# Reading a Nanobody Interface on an Anti-Sigma Factor Antagonist

Target, an anti-sigma factor antagonist from Bacteroidota (possibly one domain of a longer protein): MKFTHYVEKDVSIVALEGNLLGEADSQPTLEFIQNQIGEGHKHFVLNLSLLKYVNSTGLSVLLTTLSKSRNAGGDLVLVNIPEQLRQLLQITKLIDVFTEYSSDKEGIDKFS

Starting binder, a nanobody numbered sequentially along its chain: EVQLVESGGGLVQAGGSLRLSCVASGITISNHIFAWYRQPPGNERDWVATIFRDLTSYADSVKGRFTVSRDNAKNTLYLQMNSLEPEDTATYYCWDINTYIWGQGTLVTVSS

Structure prediction before any mutation:
């Protein structure tokens, strides 16, 4: 899994690309987000438009990231949940733990 | 091998309370997604609650009455059920979503 990032209006935007299958393939992304929290960024937008595949262990990674953001006093929102992840969130009954937007801008505006 | 063992079911009068336990072995529960389901007699399994770390979600029919929790030191999940109604009569199961392992179930009977 790859990611790109930028910061706008004190919101960290992280775009994920490829497969989210667990901690091993997401380790660089998790370290980046943890470092952002350490630098005082606590509001995150995860853009999922380019995710290809996600399993239940990958969902655990997303939930861990949400939990870390909230424990830092912030929040994390998702942009463009792919259909496979939406089905997984519905099966696990966790769809309502995340807030979803259609664009990075809407996600950024949530924290303004 | 992952095993989940539920306990704490029994007969209780309407308005009463029970606490169910789900003891896990073969895994450490801290990074797994767990759910409680229930199966009323002659019916399908219905979702009750999901828990991952400090994140929880509840079915509308149990919100405000049931609380899911966990004790990592005891490797145990709990379902506290308050203000029980006859409609809560069911076999209650815990489920580890990451491994797809279910417990054997524990029967709760609520009498009027």
């Amino acid at each position: 899994m790859k990611f790109t990032h930028y910061v706008e209006k004190d919101v960290s935007i992280v775009a994920l690309e490829g497969n989210l299958l667990g901690e091993a393939d997401s380790q660089p992304t998790l370290e980046f987000i943890q470092n952002q929290i350490g630098e005082g960024h606590k509001h995150f937008v995860l853009n999922l438009s380019l995710l290809k595949y996600v399993n239940s262990t990958g969902l655990s990674v997303l939930l861990t990231t949400l939990s870390k953001s909230r424990n830092a006093g912030g929040d994390l929102v998702l942009v463009n949940i792919p259909e496979q992840l939406r089905q997984l969130l519905q099966i696990t009954k966790l769809i309502d733990v995340f807030t979803e937007y259609s664009s990075d801008k809407e996600g950024i505006d949530k924290f303004s | 091998e992952v095993q989940l063992v539920e306990s704490g079911g029994g007969l209780v009068q309407a308005g009463g309370s029970l606490r169910l336990s789900c003891v896990a072995s073969g895994i450490t529960i801290s990074n797994h997604i767990f759910a409680w389901y229930r199966q009323p007699p002659g019916n399908e399994r219905d979702w009750v609650a999901t828990i991952f770390r400090d994140l929880t979600s509840y079915a509308d029919s149990v919100k405000g009455r049931f609380t899911v929790s966990r004790d990592n030191a005891k490797n145990t999940l709990y379902l506290q059920m308050n203000s029980l109604e006859p409609e809560d009569t069911a076999t209650y199961y815990c489920w580890d979503i990451n491994t797809y392992i279910w417990g054997q179930g524990t029967l709760v009977t609520v009498s009027s």

Every structure and every outcome below was computed, with binding judged by how a model scored the interface; nothing was measured in the laboratory.

## CDR3 position 97 and CDR2 position 55

The first candidate carried I97D. Ile97 sits in the binder's CDR3, and in the starting design, which served as the first template, it rested against the target's Thr92. The mutation put a short, negatively charged side chain where a greasy one had been. Computed binding went down by a wide margin, and the template stayed as it was. The model could not place Asp97 reliably, so there are no new contacts to read. A likely reason is that a charged group could not replace the apolar contact Ile97 had made.

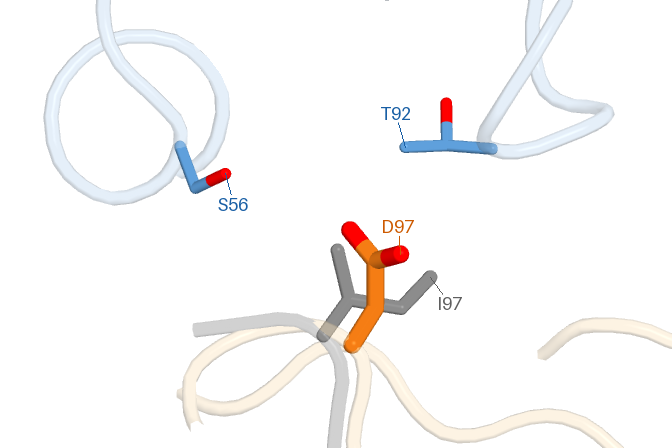
I97D in close-up, with the old side chain gray, the new one orange and the target's Ser56 and Thr92 blue. Each close-up shows one of several predicted models, with close polar atoms joined by dashes; a bond that most other predictions lack is treated as absent in the text.

The next candidate carried L55I, a swap between two aliphatic side chains of the same size but different branching. In the template, the binder's Leu55, in CDR2, lay against the target's Leu63 and Leu66. This candidate ranked better, and L55I was carried forward into the template. Ile55 kept both leucines and also reached the target's Ser67 and Val97. The broader apolar contact probably accounts for the gain, since the chemistry of the side chain hardly changed.

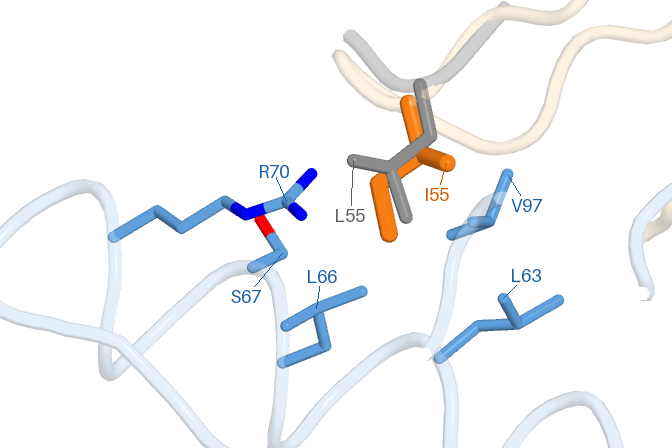
L55I in close-up, with the target's Leu63, Leu66, Ser67, Arg70 and Val97.

Position 97 came up again with I97H. Ile97 still touched only the target's Thr92, while its neighbor in the binder, Asn98, used its side chain to hydrogen-bond to the backbone of the target's Ser56. The mutation was predicted to strengthen binding by a large margin, and His97 joined the template. It lay against the target's Ile91 and Thr92, and its own backbone hydrogen-bonded to Ser56, while Asn98's bond to the Ser56 backbone was lost. Histidine is both aromatic and polar, which may suit a spot where an isoleucine and a threonine sit side by side.

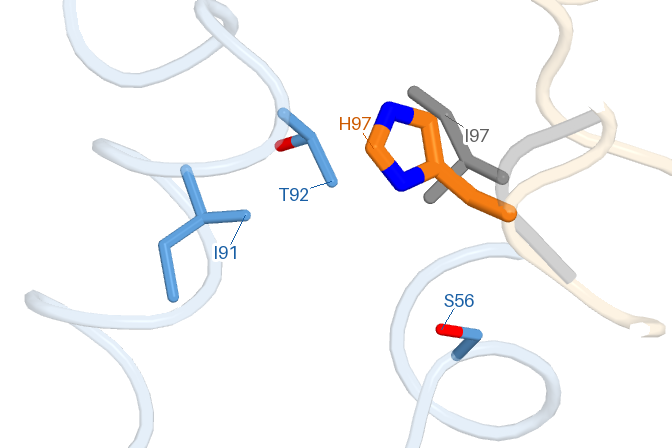
I97H in close-up, with the target's Ser56, Ile91 and Thr92.

## CDR2 and its neighbor in CDR1

The following candidate combined N31E, I55F and T56I. In the template, the backbone of the binder's Asn31, in CDR1, hydrogen-bonded to the target's Ser60. Ile55 lay against the target's Leu63, Leu66 and Val97, and Thr56 only grazed Val97. Computed binding came out about level, so the template was kept. Phe55 held the same apolar contacts and added Ser67, but Glu31 had little hold on Ser60, Ile56 found no steady partner, and the binder's Asp54 lost its hydrogen bond to Ser67. Gains and losses may have offset each other, though the three mutations cannot be separated.

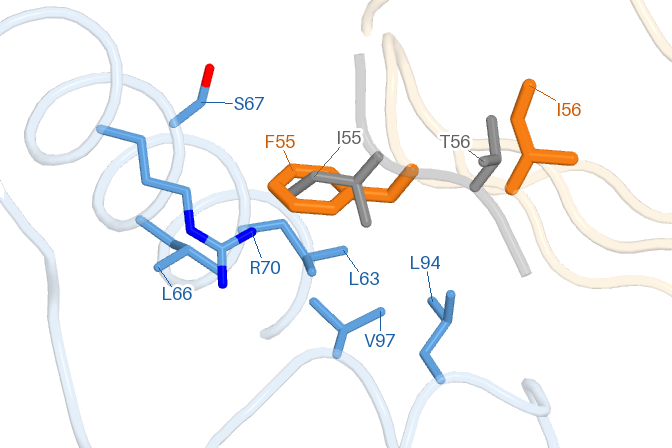
I55F and T56I in close-up, with the target's Leu63, Leu66, Ser67, Arg70, Leu94 and Val97.

F52I was then tried alone. Phe52, in the binder's CDR2, sat against the target's Ser60 and Leu63, and the mutation traded its aromatic ring for a smaller aliphatic chain. The candidate ranked about the same as the template, which did not change. Ile52 kept both contacts. Nearby, the binder's Ile33 gained contact with the target's Ser60 and Thr92, and Arg53 with Thr64. The contact with Leu63 apparently needs a greasy side chain here more than it needs an aromatic one.

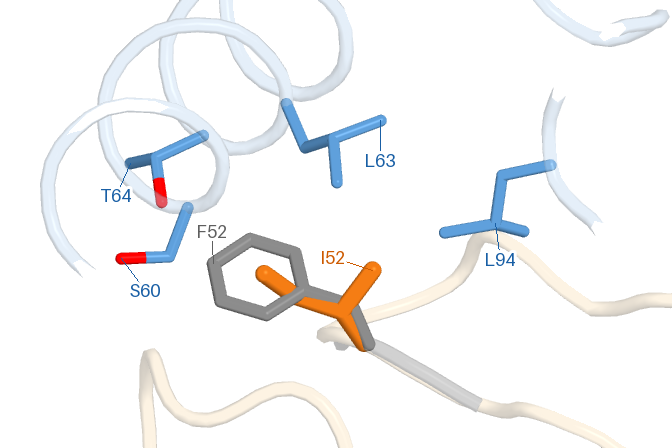
F52I in close-up, with the target's Ser60, Leu63, Thr64 and Leu94.

The same residue was next changed by F52K, which placed a long, positively charged side chain where Phe52 had met Ser60 and Leu63. This mutation was expected to hurt binding badly, and it was not carried forward. The whole binder took up a different pose, in which Lys52 formed a salt bridge with the target's Asp96. One favorable pair of charges evidently did not make up for the original interface. Lysine is costly to bury against a leucine, which may be why the first pose was abandoned.

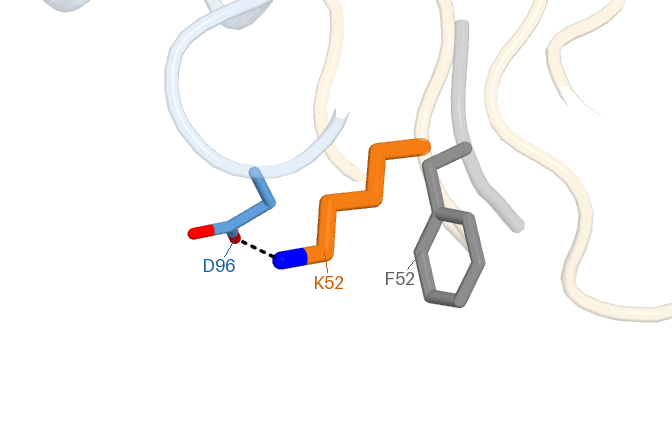
F52K in close-up, with the old binder laid onto the new pose and the target's Asp96 shown.

Another candidate joined D54Q, I55H and S57T, all in CDR2. In the template, Asp54 hydrogen-bonded to the target's Ser67, Ile55 covered Leu63, Leu66 and Val97, and the side chain of Ser57 hydrogen-bonded to the backbone of the target's Lys93. Computed binding fell sharply, and the template stood. Yet the modelled contacts looked intact: Gln54 and Thr57 kept their hydrogen bonds, while His55 kept its neighbors and added hydrogen bonds to Ser67 and to the backbone of Leu63. The contact list does not explain the drop. Placing a polar ring among leucines may carry a cost that such a list misses, but no single mutation can be blamed.

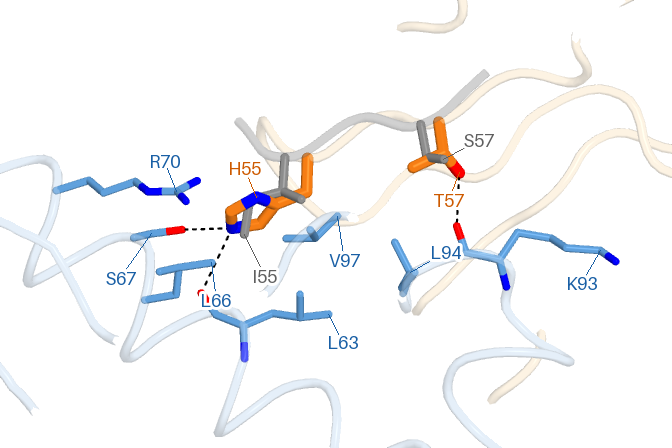
I55H and S57T in close-up, with the target's Leu63, Leu66, Ser67, Arg70, Lys93, Leu94 and Val97.

## Where CDR1, CDR2 and CDR3 meet

The next candidate brought together I33Y, H97I and N98H. The binder's Ile33, in CDR1, lay against the target's Leu59 and Leu63. His97 held Ser56, Ile91 and Thr92, and Asn98 touched Ser56 and hydrogen-bonded to Ser60. The combination ranked far worse, leaving the template in place. None of the three new side chains could be placed with confidence. H97I simply undid the earlier I97H, so some loss was to be expected from it; what the other two contributed cannot be told from this candidate.

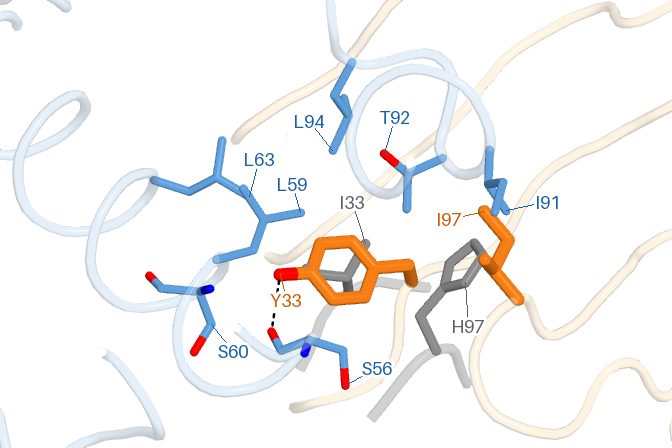
I33Y and H97I in close-up, with the target's Ser56, Leu59, Ser60, Leu63, Ile91, Thr92 and Leu94.

R53Q came next, by itself. Arg53, in the binder's CDR2, made only slight contact with the target's Thr64. Replacing it removed a positive charge but kept a polar side chain. Computed binding was essentially unchanged, and the template kept its arginine. Gln53 lay at the margin of Thr64 and Ser67, and the binder's Ile33 picked up a contact with Thr92. With so little contact before or after, the charge at this position probably mattered little.

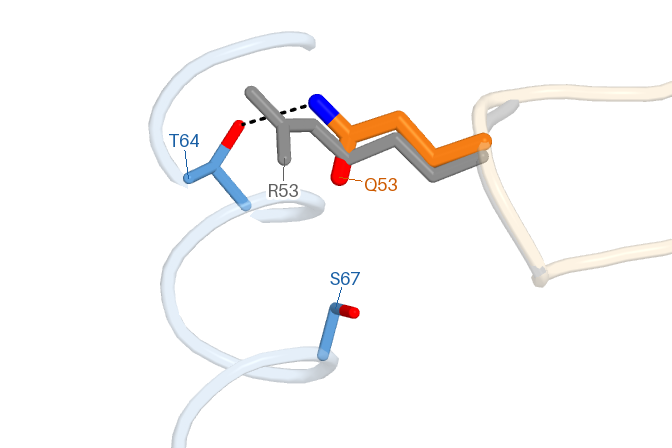
R53Q in close-up, with the target's Thr64 and Ser67.

A further candidate changed three apolar residues at once: I33V, F52L and I55W. Between them, the old side chains covered the target's Leu59, Ser60, Leu63, Leu66 and Val97. This set was predicted to weaken binding greatly, and the template was retained. The model gave no dependable position for any of the three replacements. All three stayed apolar, so greasiness alone was not enough; a poor fit in size is a plausible cause, with tryptophan the largest change, but the candidate does not show which mutation was at fault.

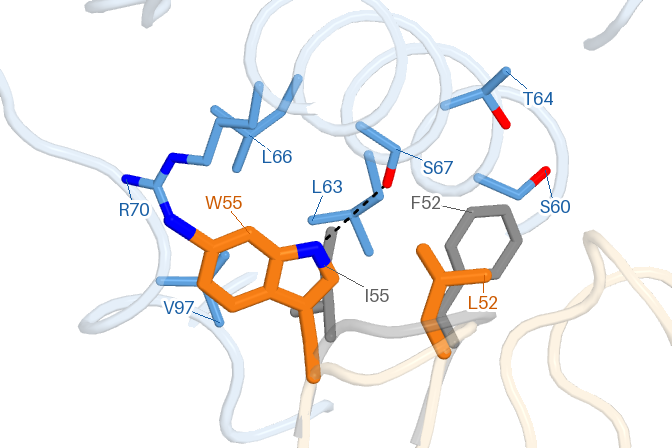
I55W and F52L in close-up, with the target's Ser60, Leu63, Thr64, Leu66, Ser67, Arg70 and Val97.

N31L, I33S and I55F were then combined. Asn31 offered its backbone to the target's Ser60, Ile33 covered Leu59 and Leu63, and Ile55 covered Leu63, Leu66 and Val97. Computed binding dropped a long way, and nothing was carried forward. Again, the new side chains had no trustworthy placement. I33S swapped a greasy side chain for a small polar one opposite two leucines, which may have contributed, but the other two mutations cannot be cleared.

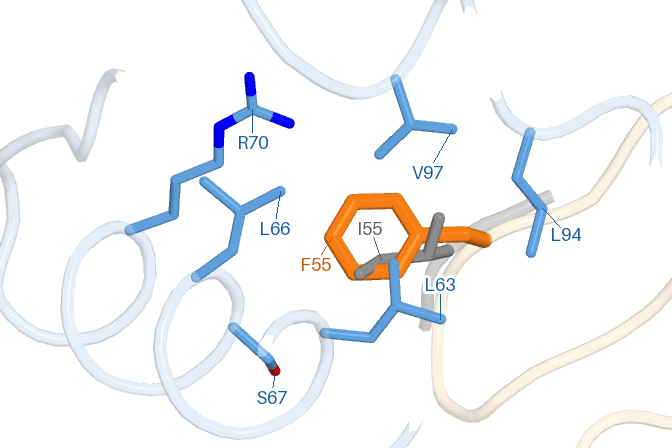
I55F in close-up, with the target's Leu63, Leu66, Ser67, Arg70, Leu94 and Val97.

## CDR3 position 98, CDR1 position 33 and nearby CDR2

N98L was tested on its own. Asn98, in the binder's CDR3, touched the target's Ser56 and hydrogen-bonded to Ser60, and leucine cannot make that side-chain hydrogen bond. The candidate nevertheless came out on a par with the template, which was kept. Leu98 still met Ser56, while the binder's Ile33 gained Thr92 and Ile55 gained Ser67. These added contacts may have balanced the missing hydrogen bond.

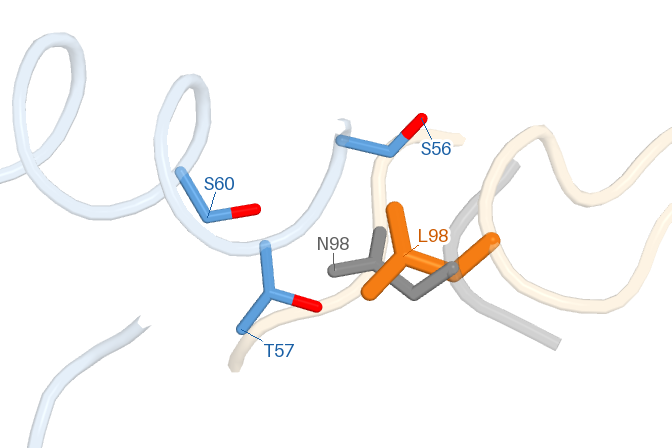
N98L in close-up, with the target's Ser56, Thr57 and Ser60.

I33Y, seen earlier in a group, was now the only mutation. It replaced the aliphatic Ile33, set against the target's Leu59 and Leu63, with a larger aromatic side chain bearing a hydroxyl group. The change was expected to hurt binding severely, and the template did not move. Tyr33 had no reliable pose. Its extra bulk is the likeliest problem, and the result shows that this mutation alone was enough for a large predicted loss.

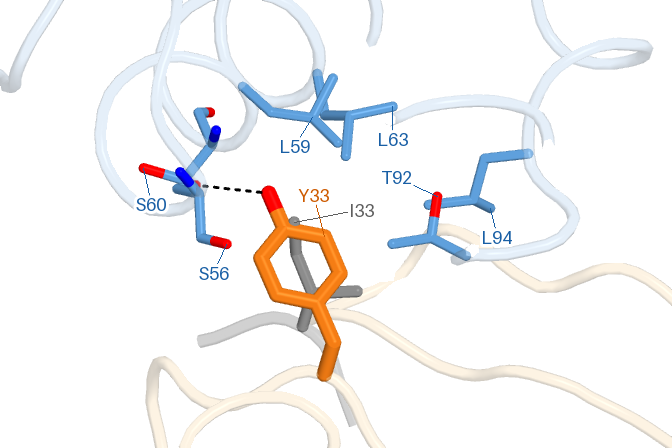
I33Y in close-up, with the target's Ser56, Leu59, Ser60, Leu63, Thr92 and Leu94.

The next combination was I33V, R53G and I55T. Ile33 and Ile55 supplied much of the apolar contact with the target's Leu59, Leu63, Leu66 and Val97, while Arg53 only skimmed Thr64. This candidate ranked far below the template, which remained. Val33 met only Thr92, Thr55 kept only Val97, and Gly53 had no lasting contact. The binder's Asp54 also lost its hydrogen bond to Ser67. The shorter side chains seem to have given up the target's leucines, though the share of each mutation is unknown.

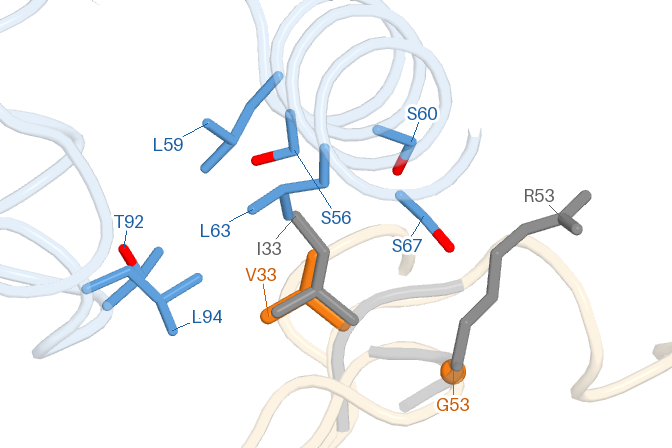
I33V and R53G in close-up, with the target's Ser56, Leu59, Ser60, Leu63, Ser67, Thr92 and Leu94.

T50R, R53K and N98S followed as a set. The side chain of the binder's Thr50, in CDR2, hydrogen-bonded to the backbone of the target's Thr92 and also touched Leu94. Arg53 was marginal, and Asn98 held Ser56 and Ser60. Computed binding went down steeply, and the template was unchanged. No new side chain was placed with confidence. Arginine is much larger than threonine and would bring a positive charge near the target's Lys93, a possible cause that this set does not isolate.

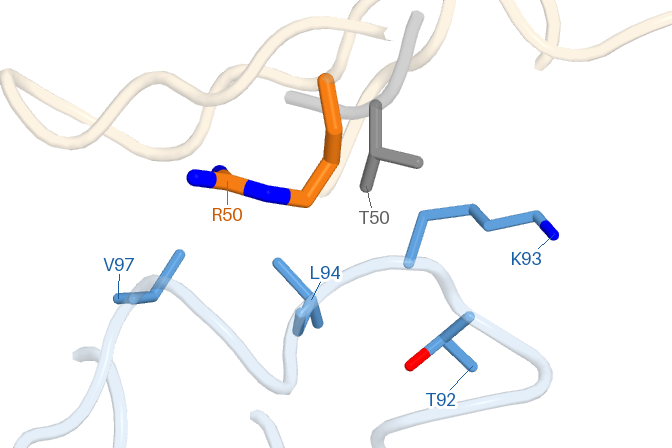
T50R in close-up, with the target's Thr92, Lys93, Leu94 and Val97.

## The edge of CDR2 and the length of CDR3

T56S removed one methyl group from Thr56, a CDR2 residue that barely reached the target's Val97. Computed binding did not shift noticeably, and the template kept its threonine. Ser56 of the binder had the same faint contact with Val97. A small change at the rim of the interface would be expected to have little effect.

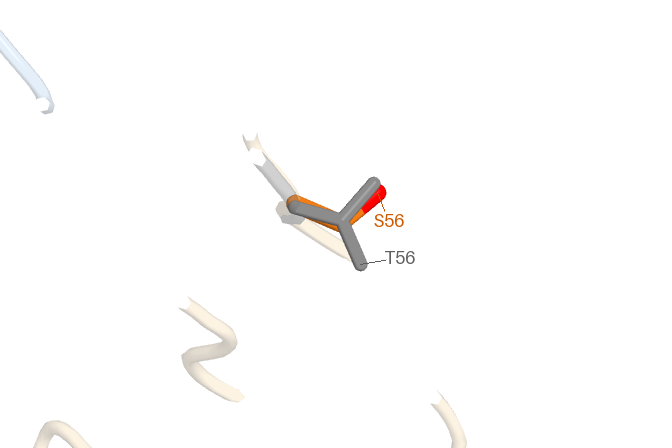
T56S in close-up, where no target residue is close enough to be drawn.

I33N, H97L and N98K were tried together. Ile33 faced the target's Leu59 and Leu63, His97 met Ser56, Ile91 and Thr92, and Asn98 met Ser56 and Ser60. The set was predicted to weaken binding drastically, and the template carried on unaltered. All three replacements lacked a believable pose. Putting polar asparagine opposite leucines and giving up the histidine are both plausible causes, but they cannot be told apart here.

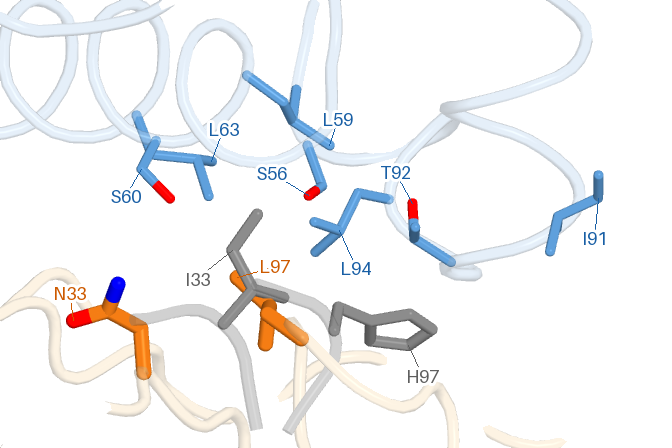
H97L and I33N in close-up, with the target's Ser56, Leu59, Ser60, Leu63, Ile91, Thr92 and Leu94.

F52L offered another aliphatic replacement for Phe52, which lay against the target's Ser60 and Leu63. The candidate ranked level with the template, and Phe52 stayed. Leu52 kept both contacts. Around it, the binder's Arg53 gained Thr64 and Ser67, while Ile55 gained Ser67 but lost Leu63. As with F52I, an aliphatic side chain seems able to do the job of the aromatic ring.

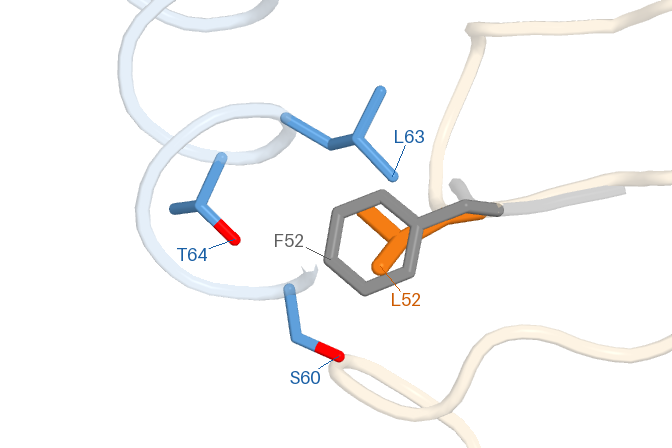
F52L in close-up, with the target's Ser60, Leu63 and Thr64.

Another candidate united F52I, R53Q and Y100K. Phe52 covered the target's Ser60 and Leu63, Arg53 was marginal at Thr64, and Tyr100, in the binder's CDR3, hardly met Ser56. The trio ranked better, and all three mutations entered the template. Ile52 kept its contacts, Gln53 now lay firmly against Thr64 and Ser67, and Ile33 gained Thr92. Lys100 still had only a faint contact with Ser56. F52I and R53Q had each been neutral alone, so the gain came either from Y100K, never tested by itself, or from the combination; the contacts do not settle which.

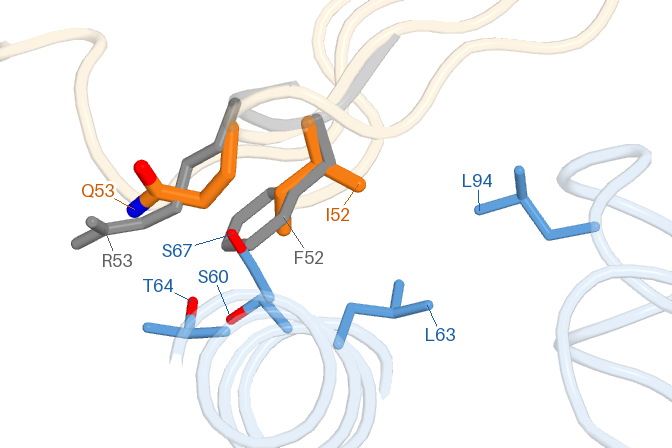
F52I and R53Q in close-up, with the target's Ser60, Leu63, Thr64, Ser67 and Leu94.

That candidate was the best overall, and its computed binding was far above that of the starting design. It carries F52I, R53Q, L55I, I97H and Y100K.

Best design: EVQLVESGGGLVQAGGSLRLSCVASGITISNHIFAWYRQPPGNERDWVATIIQDITSYADSVKGRFTVSRDNAKNTLYLQMNSLEPEDTATYYCWDHNTKIWGQGTLVTVSS

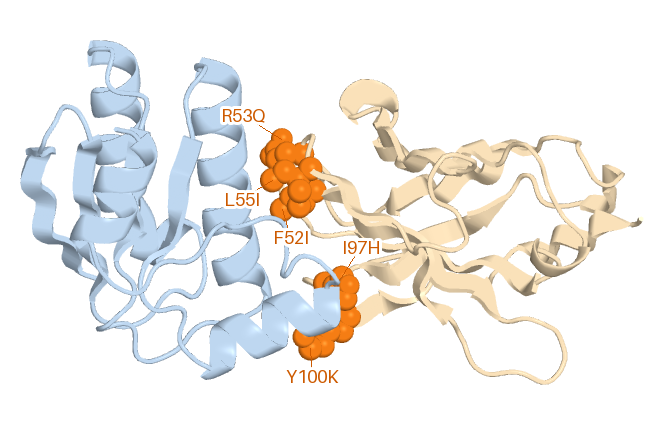
The whole final complex, with the target pale blue, the binder pale orange and the side chains that differ from the start shown as orange spheres.

## What this target wants from a binder

The predictions favor an apolar center ringed by polar contacts. At its core, the binder's positions 33, 52 and 55 face the target's Leu59, Leu63, Leu66 and Val97. Position 33 favors isoleucine: tyrosine alone brought a large predicted loss, while valine, serine and asparagine appeared only in groups that fell. Position 52 accepts phenylalanine, isoleucine or leucine, but not lysine. Position 55 favors isoleucine over leucine. Phenylalanine there held level in one group and fell in another, and histidine, tryptophan and threonine appeared only in groups that fell.

In CDR3, position 97 favors histidine, beside the target's Ile91 and Thr92. Isoleucine was clearly weaker, aspartate worse still, and leucine was tried only in a losing group. Position 98 tolerated leucine, so its hydrogen bond to Ser60 looks useful but not essential.

Around the core, small or polar side chains at positions 50, 54 and 57 hydrogen-bond to the target's Thr92 backbone, Ser67 and Lys93 backbone. Keeping them is the cautious choice, though they were changed only within groups. Positions 53 and 56 tolerate modest changes, and lysine at 100 deserves a test by itself.

Above all, the predictions advise against placing charge or unsuitable bulk in the apolar center. They also warn that a new salt bridge, or a full list of contacts, does not guarantee a better design.